The target is a MobA-like NTP transferase domain-containing protein from the Patescibacteria group.

Target sequence: MKKIKTSVYWKNMESKNKIRIVILAAGKGTRMKSEMPKVLVKLNGKPMIRHLLDSVHKSNIDEKPIIVVGYKKEEIMKELGDKYQYVVQEEQLGTGHAVMSAESILLNNTDNIMVLPSDHPFISPETIKKLSEKHLESGAKITMATTKLPDFEGWRSAFYTSFSRIVRDENSKIIKDVQFRDTNEEEKKITEVNPIYFCFEAKWLWKKLKTLKTDNDQKQYYLTDVIKIAMEENQKIESINIDAHEALAANSQEELEILEKLIV

Starting minibinder: MQDIKDKVKATFDRLFEEADNQEERTEVALIYLGFLSLAAKAKTREELEKAAREFYRQVEVYKRERAERKARQ

In silico complex, binder last:
Amino acid sequence: MKKIKTSVYWKNMESKNKIRIVILAAGKGTRMKSEMPKVLVKLNGKPMIRHLLDSVHKSNIDEKPIIVVGYKKEEIMKELGDKYQYVVQEEQLGTGHAVMSAESILLNNTDNIMVLPSDHPFISPETIKKLSEKHLESGAKITMATTKLPDFEGWRSAFYTSFSRIVRDENSKIIKDVQFRDTNEEEKKITEVNPIYFCFEAKWLWKKLKTLKTDNDQKQYYLTDVIKIAMEENQKIESINIDAHEALAANSQEELEILEKLIV
Amino acid sequence: MQDIKDKVKATFDRLFEEADNQEERTEVALIYLGFLSLAAKAKTREELEKAAREFYRQVEVYKRERAERKARQ
């Protein structure tokens, strides 16, 4: 009777190995003016990172996501416990460098990697599922969430300086992501912004992360720079559009207080 | 520099209290969130004054749109 559940068994095994989730939680959050790590500061009575992790768990994509820690890692590990795998980013050299820290665990252990930033508490389980589904269906090297705004007027002004721009060619093909501080005047007018929700084909990603350069304003290894690399290689890049409210993040205690007023 | 921040916060507090519903409270809060982001990056009083001018400009857009909605009711 070894084959009674063969189709169910193989389907479940294949699903578990298709995508692993990497949570970026290594940043200092210096604007918080707090002794605790930014992602542990409470939002509506619950540590900010737990809002994200609840959505990850409800998505059923990865039972034991990997958390990239760095600044005050012991406090994060104490709060979250042994339900997660942890990797340490020893120096905070950028988001690309943070993902590189997970290679030792994930190399040859997954076909695909989803990357989510820990300071974005509002991503829904449904969005995580849609990102996963789009990535697997398309076979893309990169699948990403974007937020397409009509303008930066009124409340949408909250996105103007805090988010990078998705640049597309005349055929609507994604060609690069540009950090706001590196944008020219025409690029500043682009209203499609990047909340840093990605899926990647893993073998490709590990190779390209090693080629990243730091010739940018912050002198960091930006994860988003792999978008231009994929374009230059004529690799497939796909996207899903998400509600702008799912992209909100906070960088200070005062900003967190504002986000709390929105969760009634 | 704190004087500028205090005036902006006072304006936010007043508008948030005056809001009629959750949609308006959300709009006002997000406009203020935009100011906080700019203010955190400001290294000079001039940069902070620019952030405040942008906040007040967005408040005027909000007020105009709110008044138009009320006139249609």

All structures and binding outcomes here are computer predictions, not measurements.

## Design 1: Q22S+E27A

With Q22S+E27A, the binder is predicted to hold the target much more firmly. Both changes are in helix 2. Q22 only grazes target K261 and L262, and S22 makes no lasting contact. E27 skims target W155, whereas A27 rests against it, plausibly because a methyl group suits the ring better than a carboxylate.

Elsewhere, binder V61 meets target G154 and binder E65 forms a salt bridge with target R156, while binder Y32 loses its hydrogen bond to target E254. Neither change can be credited alone, and both carry forward in the running best.

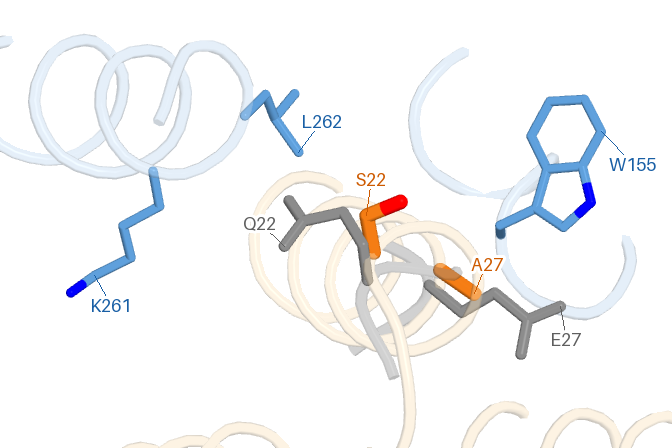
Q22S+E27A near target W155, K261 and L262, with old side chains gray, new ones orange and target residues blue. Only one of the repeated predictions is pictured each time, with dashes for its possible hydrogen bonds; the text goes by what most predictions agree on, which may be fewer bonds.

## Design 2: Q58L

Here's what Q58L does to this binder: it sharply lowers predicted affinity. In helix 3, Q58 lies against target E153, G154 and S157 and hydrogen-bonds to the G154 backbone. Leucine's side chain cannot make that bond, which may be why no reliable binding arrangement emerges.

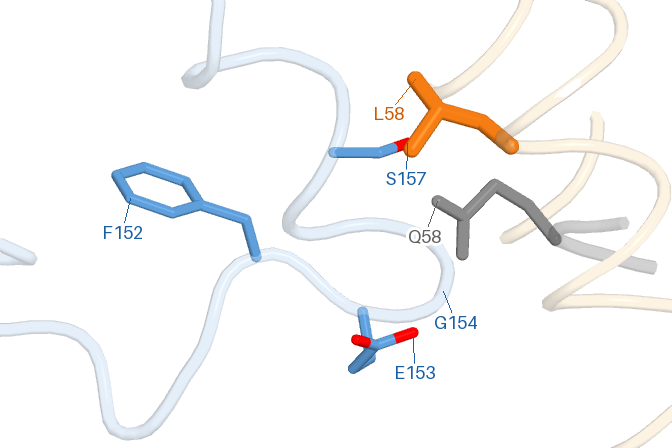
Q58L beside target F152, E153, G154 and S157.

## Design 3: L30V

Computed affinity following L30V turns out far lower. L30, in helix 2, nestles among the target's nonpolar W155, A158 and L248. Valine is shorter and branches closer to the backbone, so it probably fills this patch poorly. The binder's placement becomes uncertain.

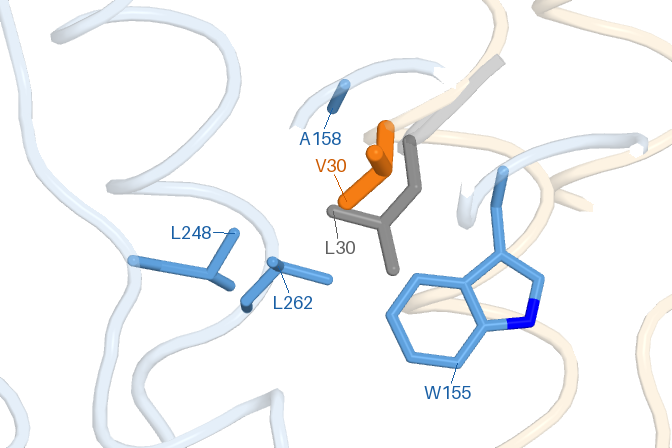
L30V among target W155, A158, L248 and L262.

## Design 4: S37F+R57H

With S37F+R57H, the modelled complex seems much more loosely bound. S37 in helix 2 hydrogen-bonds to target S162, and R57 in helix 3 forms a salt bridge with target E153. Phenylalanine replaces a hydroxyl with a bulky ring, and histidine is shorter than arginine and mostly uncharged. Either could explain why the binder finds no convincing position.

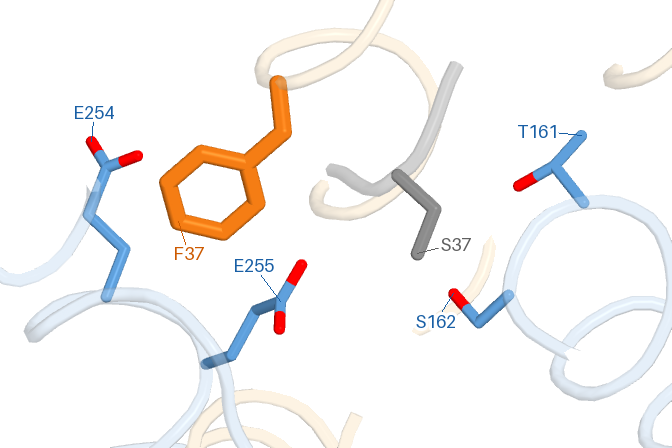
S37F near target T161, S162, E254 and E255, with the variant overlaid on the earlier design's pose.

## Design 5: L33H+S37N

With L33H+S37N, the binder is expected to hold the target less firmly. In helix 2, L33 contacts target A158, E255 and I258. Histidine keeps E255 and I258 and hydrogen-bonds to the backbone of target A249, but loses A158. N37 gives up the serine's bond to target S162 and only brushes its surroundings. The new bond apparently does not repay these losses, though the effects of the two changes cannot be separated.

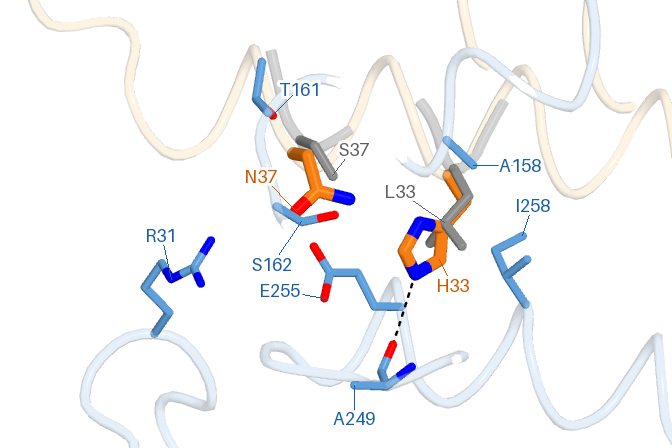
L33H+S37N near target A158, S162, A249, E255 and I258.

## Design 6: I31R

Here's what I31R does: it greatly reduces predicted affinity. I31, in helix 2, covers target G154 and W155. A long, charged arginine likely makes a poor partner for this nonpolar surface, and no dependable complex emerges.

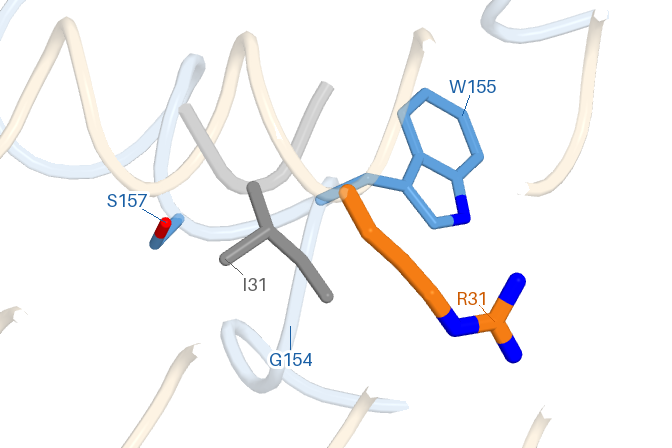
I31R beside target G154, W155 and S157.

## Design 7: L30I+L36V

Predicted affinity following L30I+L36V turns out much lower. I30 retains target W155 and L248 but loses A158. Further along helix 2, L36 lies against target E254 and E255, while V36 touches E254 and I258.

Binder A29 gains target L262, but binder F12, S37 and L38 lose their contacts with target I258, S162 and T161, respectively. Both new side chains branch near the backbone, which may alter how the helix sits.

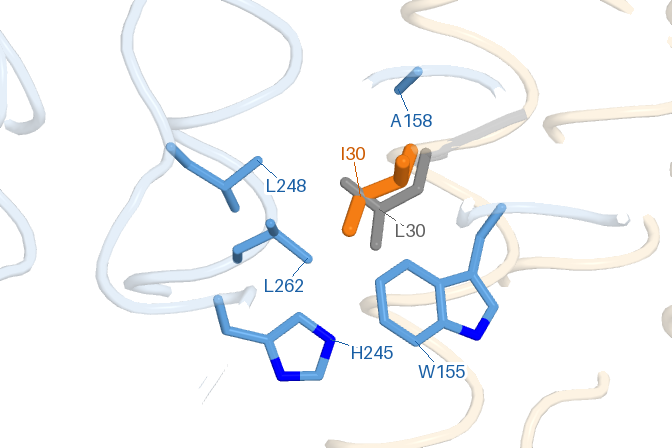
L30I among target W155, A158, H245, L248 and L262.

## Design 8: L36A

With L36A, the complex seems far more loosely bound in the prediction, and its arrangement is unclear. Although target E254 and E255 are charged, their side chains have nonpolar stems that leucine can lean on. Alanine is probably too short to do the same.

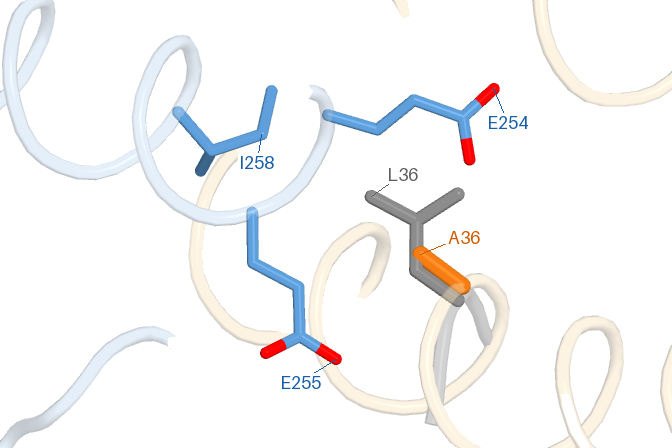
L36A near target E254, E255 and I258, with the variant superimposed on the earlier design's pose.

## Design 9: K41L

With K41L, the binder's predicted grip on the target is much weaker. K41, in helix 2, hydrogen-bonds to the backbone of target T161. Leucine has no amino group to donate that bond, which may contribute to the binder no longer having a well-defined position.

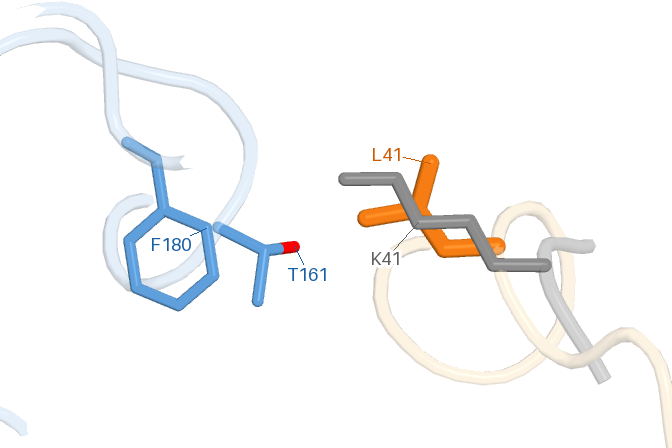
K41L near target T161 and F180.

## Design 10: L30F+S37R

Here's what L30F+S37R does: it lowers computed affinity. F30 keeps the leucine's partners and adds target F159 and L262. R37 trades the bond to target S162 for hydrogen bonds to the target's A158 and A249 backbone and a salt bridge with its E255. Binder F16 and A29 also reach target L262.

These richer contacts do not explain the decline. Crowding or the cost of burying arginine could be responsible.

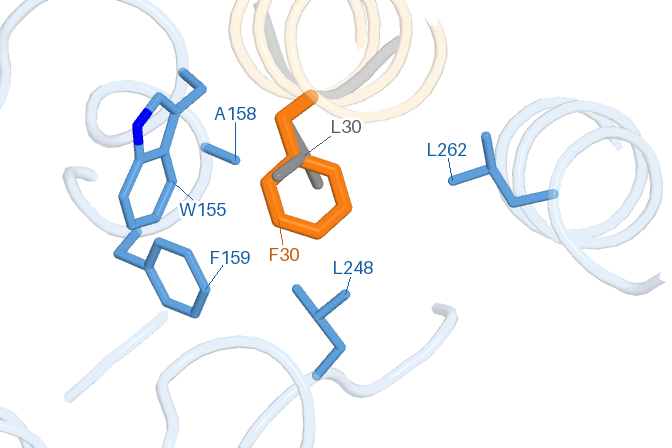
L30F among target W155, A158, F159, L248 and L262.

## Design 11: R57N

Modelled affinity following R57N turns out far lower. Short, neutral asparagine loses the salt bridge to target E153 and finds no lasting partner. This isolated change suggests that arginine's charge and reach matter here, in keeping with design 4.

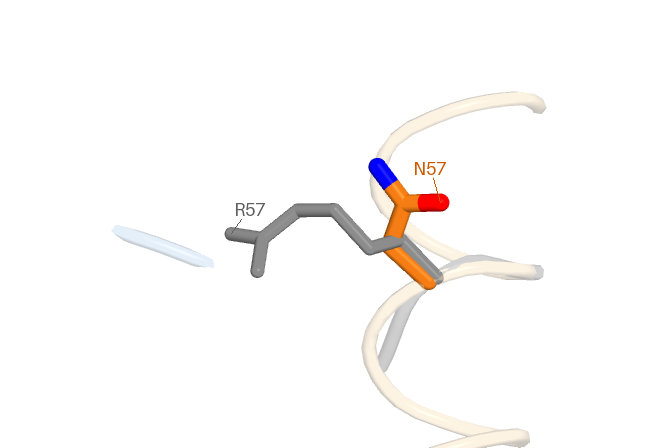
R57N, with the old binder overlaid on the new pose and no target residue close enough to draw.

## Design 12: G34H

With G34H, the complex is predicted to be more tightly bound. G34, in helix 2, hardly reaches target S157 and A158. Histidine sits against both and hydrogen-bonds to the side chain and backbone of S157, apparently filling an empty space with suitable polar groups.

Binder A29 gains target L262. In exchange, binder S37 and L38 lose target S162 and T161, and binder K41 now lies near the like-charged target R31. G34H joins Q22S+E27A in the running best.

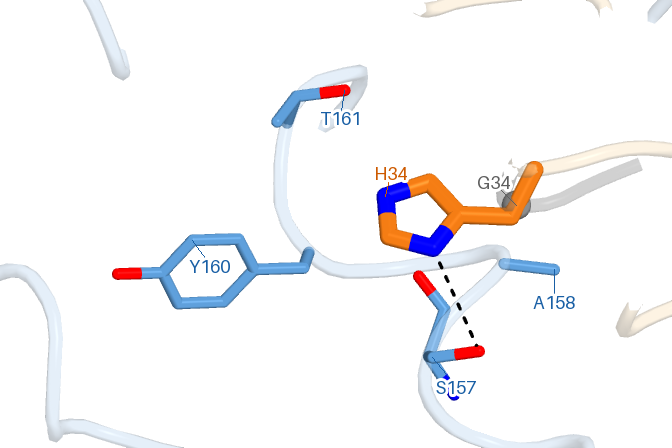
G34H beside target S157, A158, Y160 and T161.

## Design 13: V61E

With V61E, the binder is expected to hold the target far less firmly. V61, in helix 3, rests against target E153 and G154. Glutamate puts a negative charge beside E153, and repulsion is a likely reason that no credible binding arrangement appears.

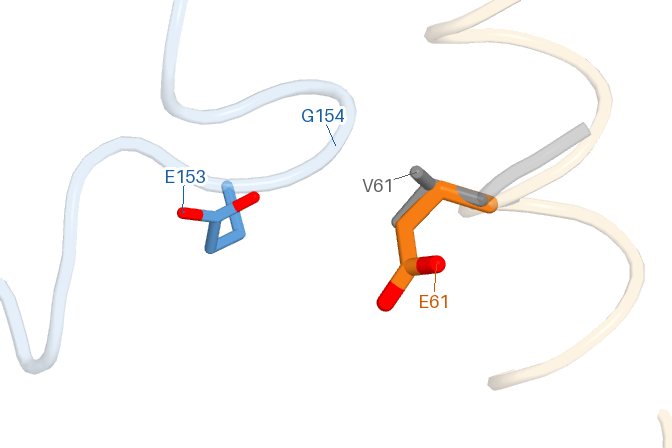
V61E beside target E153 and G154.

## Design 14: H34L+Q58K

Here's what H34L+Q58K does: it steeply lowers predicted affinity and leaves the binder's placement unresolved. Leucine cannot reproduce the histidine's hydrogen bonds to target S157. Lysine can donate a bond, but its length and charge may not suit the glutamine's site at the target's G154 backbone. Either change could account for the loss.

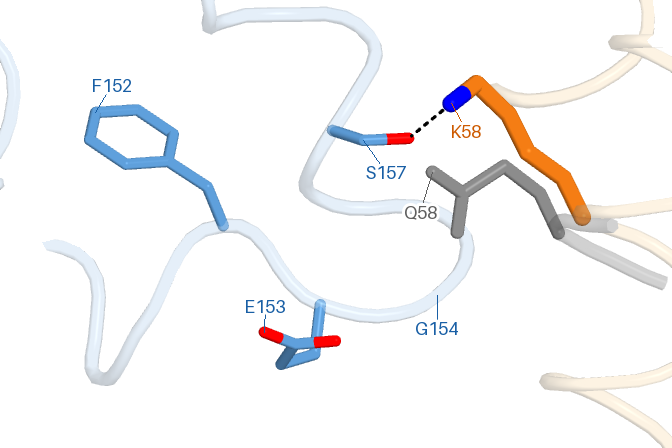
Q58K beside target F152, E153, G154 and S157.

## Design 15: H34Q+E65Q

Computed affinity following H34Q+E65Q turns out much lower, with no trustworthy arrangement of the complex. Q34 is polar but may not match the histidine ring's fit against target S157 and A158. In helix 3, Q65 lacks the charge behind the salt bridge to target R156. The share of each change is unknown.

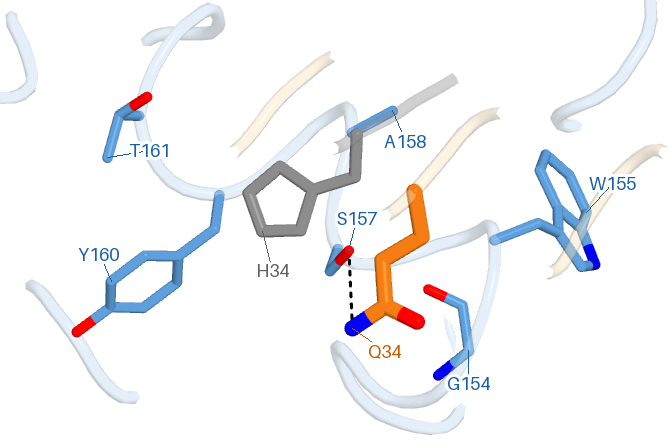
H34Q near target G154, W155, S157, A158, Y160 and T161.

## What the predictions favor

The best design overall is design 12, carrying Q22S+E27A+G34H. It has a confidently modelled interface and is predicted to bind far better than the start.

Final sequence: MQDIKDKVKATFDRLFEEADNSEERTAVALIYLHFLSLAAKAKTREELEKAAREFYRQVEVYKRERAERKARQ

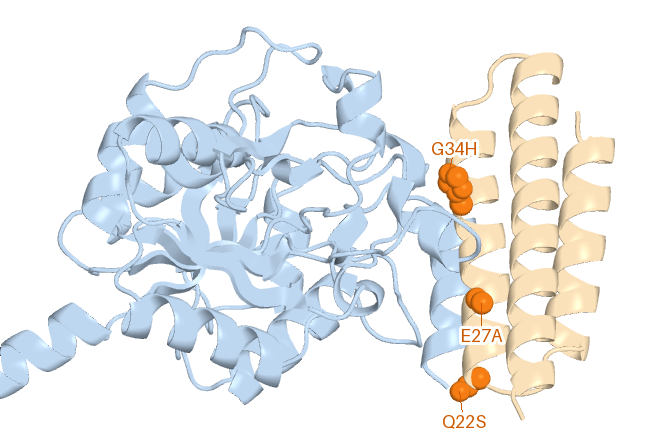
The whole final complex, with the target pale blue, the binder pale orange and side chains that differ from the start as orange spheres.

The predictions favor nonpolar binder residues around target W155: alanine at 27 (tested only together with S22), leucine at 30 and isoleucine at 31. Binder L33 and L36 cover the target helix bearing E254, E255 and I258. Binder F12, F16, T26, A29 and Y32 also line that helix, but are untested.

Along target residues 153 to 158, the predictions favor closely matched partners. Binder H34 bonds to target S157, Q58 bonds to the G154 backbone, and V61 adds uncharged contact. Binder R57 and E65 complement the charges of target E153 and R156. Lysine is preferred to leucine at binder 41, though that comparison precedes G34H and its new proximity to target R31.

The predictions argue against shortening the leucines at binder 30 and 36, placing arginine at 31 or glutamate at 61, and removing the polar partners at 57 and 58. Every design that enlarges binder S37 also fares worse, though always alongside another change. Extra contacts alone do not ensure stronger predicted binding.